# Replacements in an antibody Fv directed at a DUF971 protein

The target, a DUF971 domain-containing protein from Phycisphaerae: MIPRQIALICHTPPGIVAHWDFLYERTPGSALCPTWRLTQPCHISRGSTKAIRLFDHRRHYLELESEHISDKVGSVKPEISGCIMDIDDIDNPSCVVVRWSNGQQSKLVFLNQELHYEPLVQADQTSEAR

The starting Fv: VH: EVQLVQSGAEVKKPGASVKVSCKASGYTFTEYLMHWVRQAPGQGLEWIGGIIPAVDMPYYRRKFQGRVTMTADTSTSTVYMELSSLRSEDTAVYYCARDLGPPEEYPGGLLYWGQGTLVTVSS VL: DVQVTQSPSSLSASVGDRVTITCRSSQSLDDEFDIATLSWYLHKPGKAPQLLIYDISNRESGVPDRFSGSGSGTDFTLTISSLQPEDFATYYCLQDRDFILTFGQGTKVEIK

Modelled complex:
Amino acid sequence: MIPRQIALICHTPPGIVAHWDFLYERTPGSALCPTWRLTQPCHISRGSTKAIRLFDHRRHYLELESEHISDKVGSVKPEISGCIMDIDDIDNPSCVVVRWSNGQQSKLVFLNQELHYEPLVQADQTSEAR
Amino acid sequence: EVQLVQSGAEVKKPGASVKVSCKASGYTFTEYLMHWVRQAPGQGLEWIGGIIPAVDMPYYRRKFQGRVTMTADTSTSTVYMELSSLRSEDTAVYYCARDLGPPEEYPGGLLYWGQGTLVTVSS
Amino acid sequence: DVQVTQSPSSLSASVGDRVTITCRSSQSLDDEFDIATLSWYLHKPGKAPQLLIYDISNRESGVPDRFSGSGSGTDFTLTISSLQPEDFATYYCLQDRDFILTFGQGTKVEIK
């Protein structure tokens, strides 16, 4: 089974603070990707952020390898990529487990127009409690 | 059903600020982008910017960057647009307008409009 | 900034005439990094603008079928198949590109 790809994209419009677009493919190769706009990145530490569902973005955002700059949209820059390890509902998720390209895993929980995120900890080899 | 009711006309001097309100009803306030559009006398329609109320993420036309602030109060279902450092060419009717669909159902359109607020800037 | 140019700036017509208004965008609506669309509005003095056409060709509810929209790329058209007395107004196209909106300069349709 080919894992579904995800990306976190940092968008900095002209003269406005950055926001982050979190998107993923429904199936490998899908042209349109479910997209959520965040006010903070979700791949670092524990926290929460506002999250708003937007129209699906084109898969080219998943394939973005370097910063794209234009006068109209400002800067669009890949923050981090990854893949879905687990998702409860591909179109209307409440919980997603991701593995980021830096190797870290996170649990993402969608609740009340917020995204709550936390890193998942690997089990200790010497600990009985995991 | 959907209604956008704006604050009343304002007369301001050059250099002052104006804050126009737009109270929304008849829909889920936090689910839709709200836009601000103006028309100066003898001129066409001009988009100023917009805001998604739940995300605190305003987006402004470059021409207005640094002079405009848009905010939303979800407890009163009201959007505000504040324009500072007013000039005589800012004399216009200012409209709020709600997007046709929620952001996840793009493409949109400006379906519901407020009644307009005349702002006059004169010395 | 994107430029959106309407043609003509004004026209005179009689009731029953076929009227065509064009809208040209300086950049194509088909962009791999953006989703963009175009809509058409009617505006009469003292009233708020009224949405006629959204997403290039879709008529809004309650808009008479004499109004139609078409186009692609950079060129878009609003057509009024048989002009009526209530259709004398100023018409605007609006490009929406990732929540950045740009109006055309308007086309005033006057009675001959």

Numbering is sequential along each chain. Binder residues carry VH or VL, and all others belong to the target. Initially, CDR-H2 lies against strand residues K50 and I52 and reaches loop residues P13 and I16. CDR-H3 and CDR-L3 meet the hydrophobic pair L54 and F55, while CDR-L1 spans R58, helical Y61 and K72. All structures and binding outcomes here are computed, not measured. Each design is compared with the parent sequence, the best one so far.

Design 1. VH E104R replaces a CDR-H3 glutamate resting against R53 and L54. Following this replacement, the Fv is predicted to bind more weakly. No reliable pose emerges, but reversing a negative charge beside R53 is plausibly unfavorable.

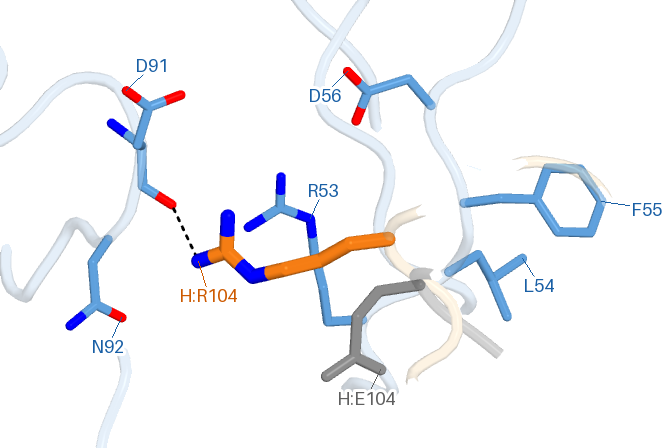
VH E104R, with the old side chain gray, the new one orange, and target residues including R53, L54 and F55 blue. Here and below, any dashes link polar atoms that lie close in one sampled model; a bond that most other predictions lack is treated as absent in the text.

Design 2. VH P58A alters a proline grazing I16, and VL D31F an aspartate with a backbone hydrogen bond to R58. With both in place, predicted affinity falls. The complex is too uncertain to implicate either replacement.

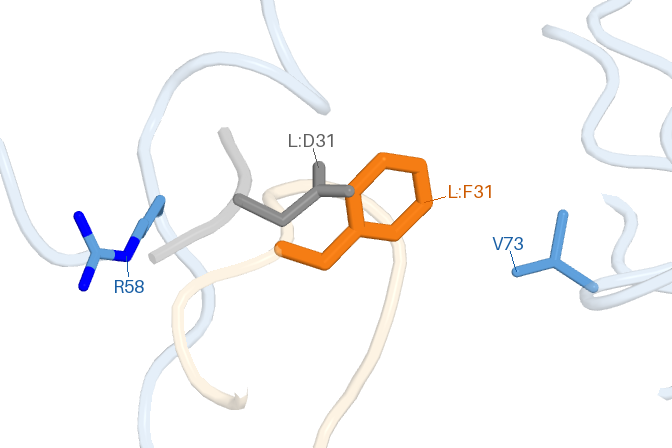
VL D31F with target R58 and V73.

Design 3. VH A54R enlarges an alanine that brushes K50, I52 and Q113, while VH Y59N removes a ring lying against P13 and I16. Modelled binding suffers. No dependable pose results, though repulsion from K50 and lost hydrophobic contact are both possible causes.

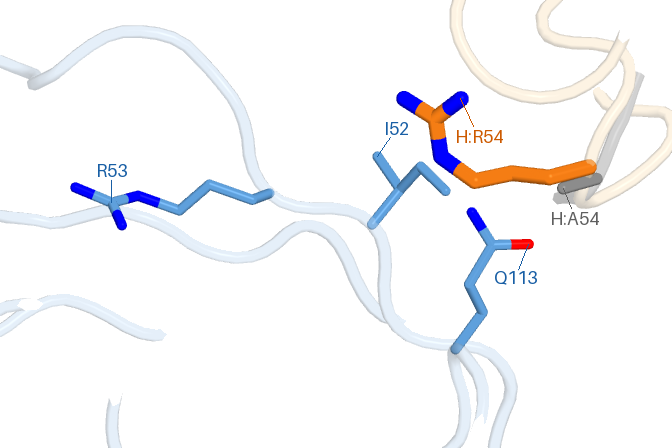
VH A54R, overlaid on the parent pose, with target I52, R53 and Q113.

Design 4. VL L29I changes a CDR-L1 leucine that has no persistent target contact. In predicted binding, it is a step backward from the parent sequence. The pose is unresolved, and contacts do not explain the result.

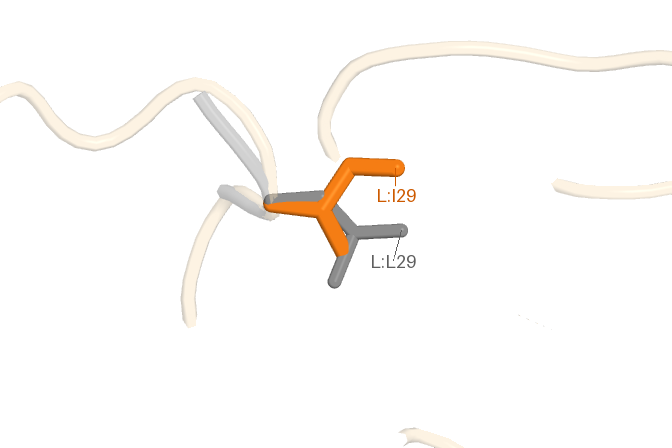
VL L29I, overlaid on the parent pose, with no target residue near enough to draw.

Design 5. VH A54E adds charge at the fringe of K50, I52 and Q113, and VH E104G deletes the side chain touching R53 and L54. If both are introduced, binding is expected to weaken. Without a trustworthy pose, crowding or a looser CDR-H3 remains conjecture.

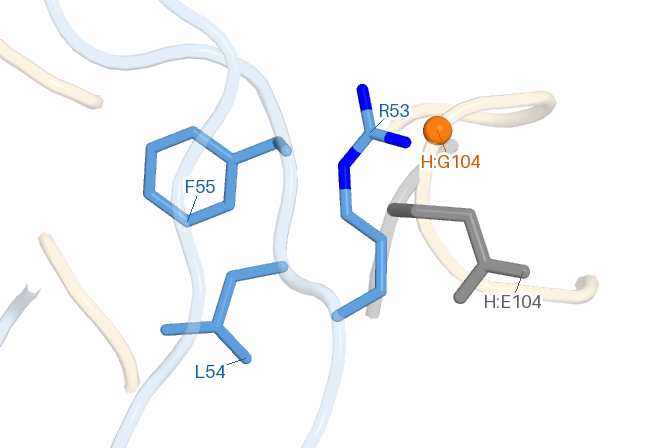
VH E104G, overlaid on the parent pose, with target R53, L54 and F55.

Design 6. VH E104Y replaces the same glutamate, and VL F33Y alters a residue that contacts L64 and H68 and makes a backbone hydrogen bond to Y61. Following these replacements, computed binding is weaker. The geometry is uncertain, although all three VH E104 replacements remove an acid beside R53.

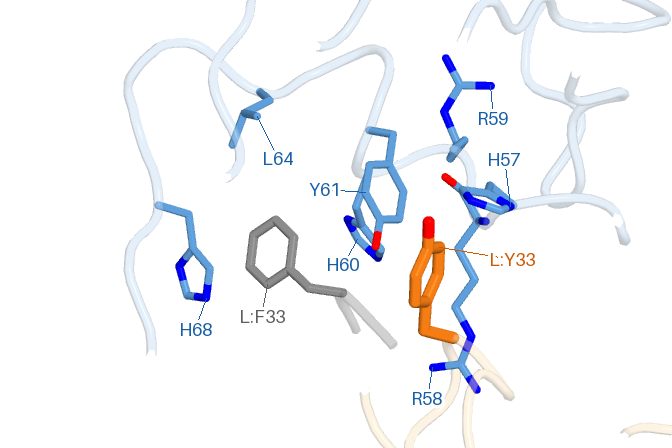
VL F33Y, overlaid on the parent pose, with target H60, Y61, L64 and H68.

Design 7. VL L29I, at the noncontacting position, accompanies VL I35Y, where isoleucine touches F55. With this pair, predicted affinity rises, and the design becomes the parent sequence. VL Y35 lies against F55, H57 and R58 and hydrogen-bonds to the R58 backbone. VL D31 gains a salt bridge to K72, while some contacts lapse, including VL F99 with F55. Since VL L29I alone is unfavorable and still makes no lasting contact, the tyrosine's reach and hydroxyl probably supply the gain.

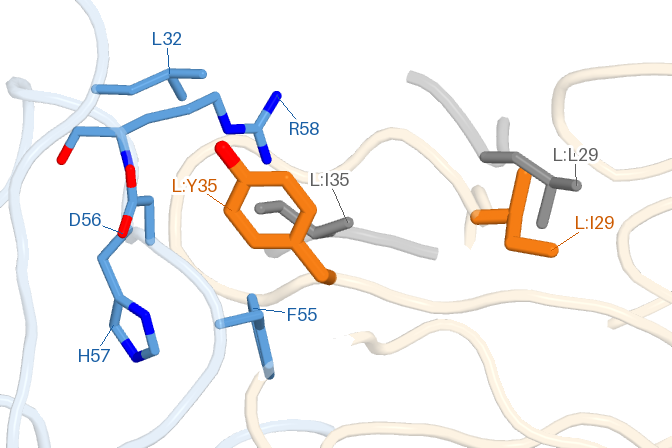
VL I35Y and VL L29I with target F55, H57 and R58.

Design 8. VH E105Y changes a glutamate with no stable target partner, and VL F33L removes the ring against Y61, L64 and H68. Modelled binding suffers greatly. The Fv cannot be placed reliably, leaving the cause open.

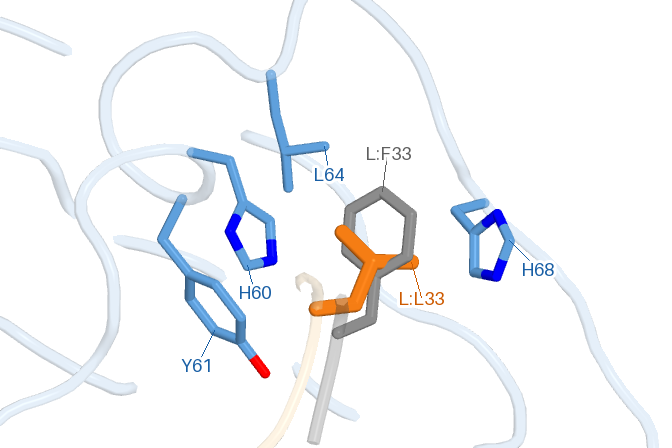
VL F33L with target H60, Y61, L64 and H68.

Design 9. VH I52F enlarges a CDR-H2 residue touching target I52. In predicted binding, it improves on the parent sequence and is carried forward. The phenylalanine keeps that contact, and VL F99 regains F55. A larger hydrophobic side chain may seat the Fv better on this nonpolar patch.

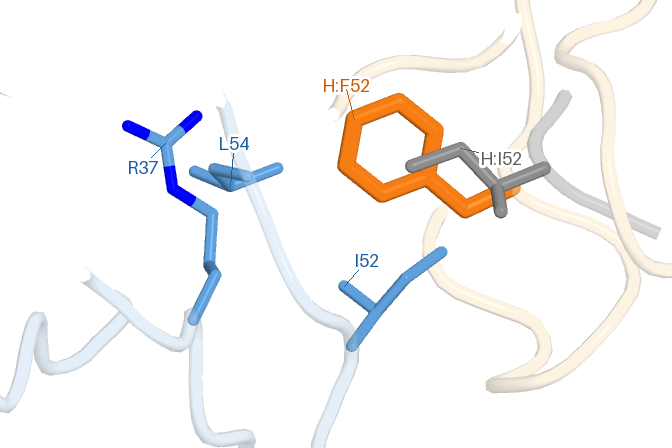
VH I52F with target R37, I52 and L54.

Design 10. VH E105Y and VL F33L recur on the new parent sequence, where VH E105 still lacks a partner and VL F33 touches H60, Y61, L64 and H68. If the pair is introduced here, binding is expected to improve, and both are retained. VL L33 keeps that packing but loses the backbone bond to Y61, VH Y105 makes no lasting contact, and VL I100 gains P13. Only VH I52F separates this from design 8, so the pair's effect appears to depend on its background. The contacts do not explain the reversal.

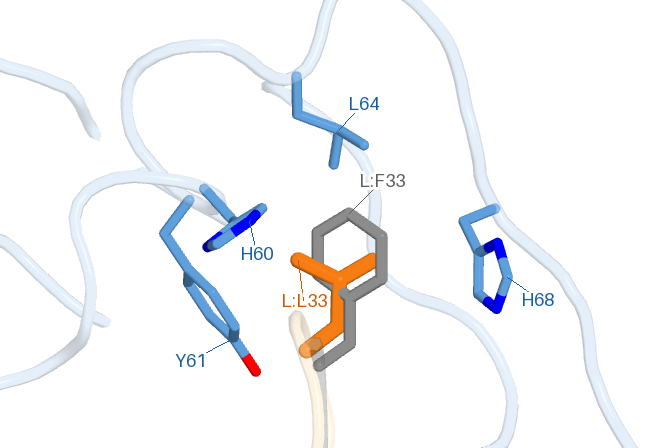
VL F33L with target H60, Y61, L64 and H68.

Design 11. VH Y106L removes a ring against F55, and VL E32V replaces a glutamate that touches H60 and has a backbone bond to R58. Following these replacements, the Fv is predicted to bind far more weakly. VL V32 preserves both contacts, but VH L106 leaves F55 and the salt bridge from VL D30 to R58 disappears. Lost aromatic packing, reduced loop acidity or both may be responsible.

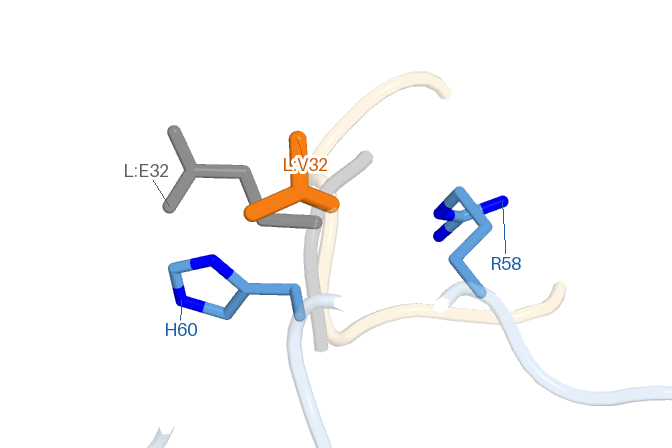
VL E32V with target R58 and H60.

Design 12. VH V55Y enlarges a valine set against K50 and I52 and backbone-bonded to K50, while VL E32D shortens the glutamate beside R58 and H60. With both in place, computed affinity falls sharply. No credible pose is found, so crowding by tyrosine and insufficient reach by aspartate remain possibilities.

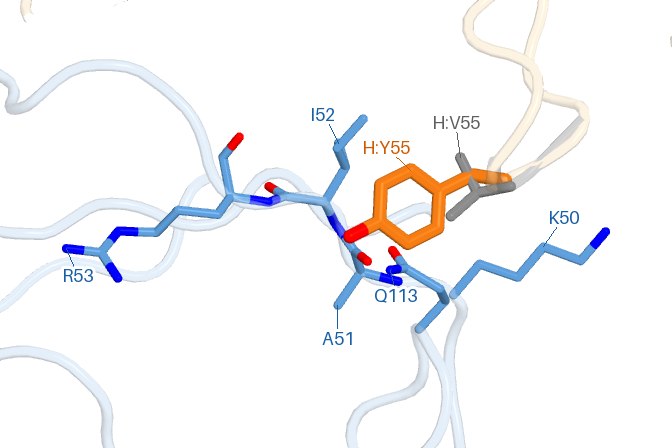
VH V55Y, overlaid on the parent pose, with target K50, A51 and I52.

Design 13. VL D31N neutralizes a salt-bridge partner of K72, and VL Y35K replaces the ring spanning F55, H57, R58 and Y61. Predicted binding suffers severely. VL N31 trades the bridge for a backbone bond to R58, and VL K35 retains only F55. Less packing and a less negative loop probably suit this basic surface poorly, despite a new bridge from VH E104 to R53.

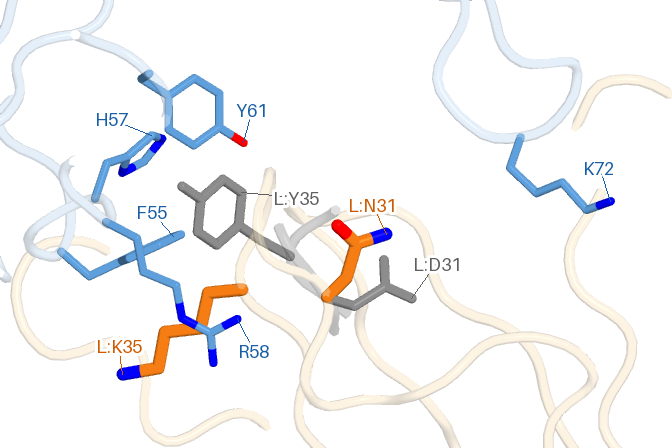
VL Y35K and VL D31N with target F55, H57, R58, Y61 and K72.

Design 14. VL Q27Y changes a glutamine against K72, and VL D34S an aspartate that bridges to K72, touches V73 and has a backbone bond to R58. In modelled binding, this is a step backward. VL Y27 still meets K72, while VL S34 makes only backbone bonds to R58 and Y61. Bridges from VL D30 to R58 and VL D98 to R37 also vanish, suggesting a cost in charge pairing.

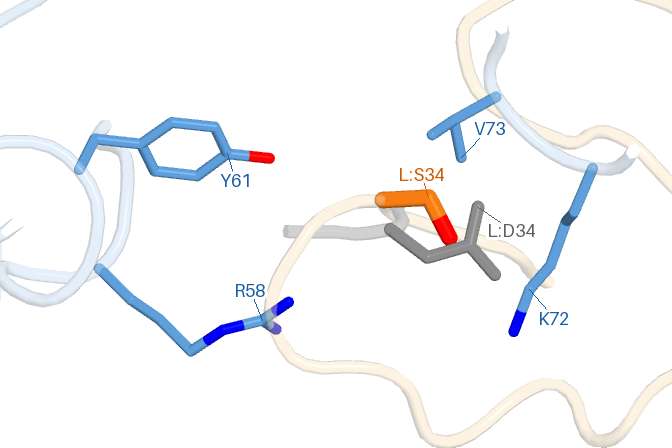
VL D34S with target R58, Y61, K72 and V73.

Design 15. VL D31Y removes an acid paired with K72, and VL R97E reverses the charge of a CDR-L3 residue lying against that lysine. If both are introduced, binding is expected to weaken greatly. VL E97 bridges to K72 and VL Y31 rests on R58, but VL D30 loses its bridge to R58, VL E32 leaves H60, and VH Y106 leaves F55. The relocated charge apparently cannot offset these losses.

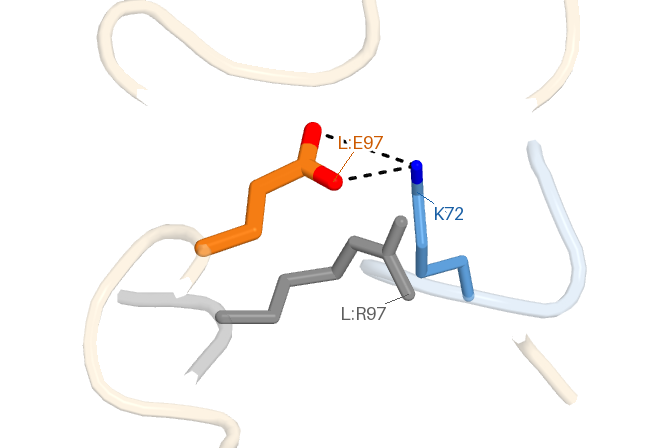
VL R97E with target K72.

Design 16. VH P103I replaces a proline that touches L54 and pairs backbones with F55, while VL R97Q changes the arginine against K72. Following these replacements, predicted binding is weaker. Both positions keep their contacts, and VL Q97 adds a hydrogen bond to the K72 backbone. Lost links from VH Y59 to R37 and VL D30 to R58 may contribute, but other hydrogen bonds form, so the cause is unclear.

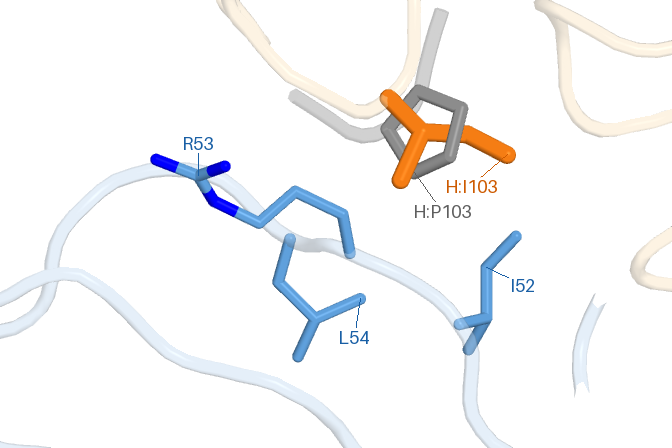
VH P103I with target I52, R53 and L54.

The best overall is design 10, carrying VH I52F, VH E105Y, VL L29I, VL F33L and VL I35Y. It is predicted to bind far better than the start, with moderate confidence in its interface.

Its sequence: VH: EVQLVQSGAEVKKPGASVKVSCKASGYTFTEYLMHWVRQAPGQGLEWIGGIFPAVDMPYYRRKFQGRVTMTADTSTSTVYMELSSLRSEDTAVYYCARDLGPPEYYPGGLLYWGQGTLVTVSS VL: DVQVTQSPSSLSASVGDRVTITCRSSQSIDDELDYATLSWYLHKPGKAPQLLIYDISNRESGVPDRFSGSGSGTDFTLTISSLQPEDFATYYCLQDRDFILTFGQGTKVEIK

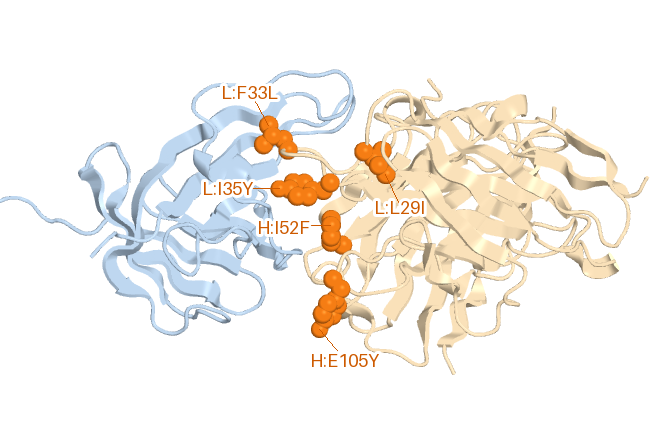
The final complex, with the target pale blue, the binder pale orange, and side chains that differ from the start as orange spheres.

The predictions favor hydrophobic cover over target I52, L54 and F55, supplied by aromatic VH F52, VH Y106 and VL F99 alongside compact VH V55 and VH P103. VL Y35 extends that cover and bonds to the R58 backbone, while nonpolar VL L33 suits the patch around Y61 and L64 when VH F52 is present. They also favor acids facing the basic residues: VL D30 at R58, VL D31 and VL D34 at K72, VL D98 at R37, and VH E104 near R53. They argue against removing these acids, losing the rings on F55, or adding bulk at VH A54 and VH V55, although most of these cautions rest on paired replacements whose separate effects are unknown.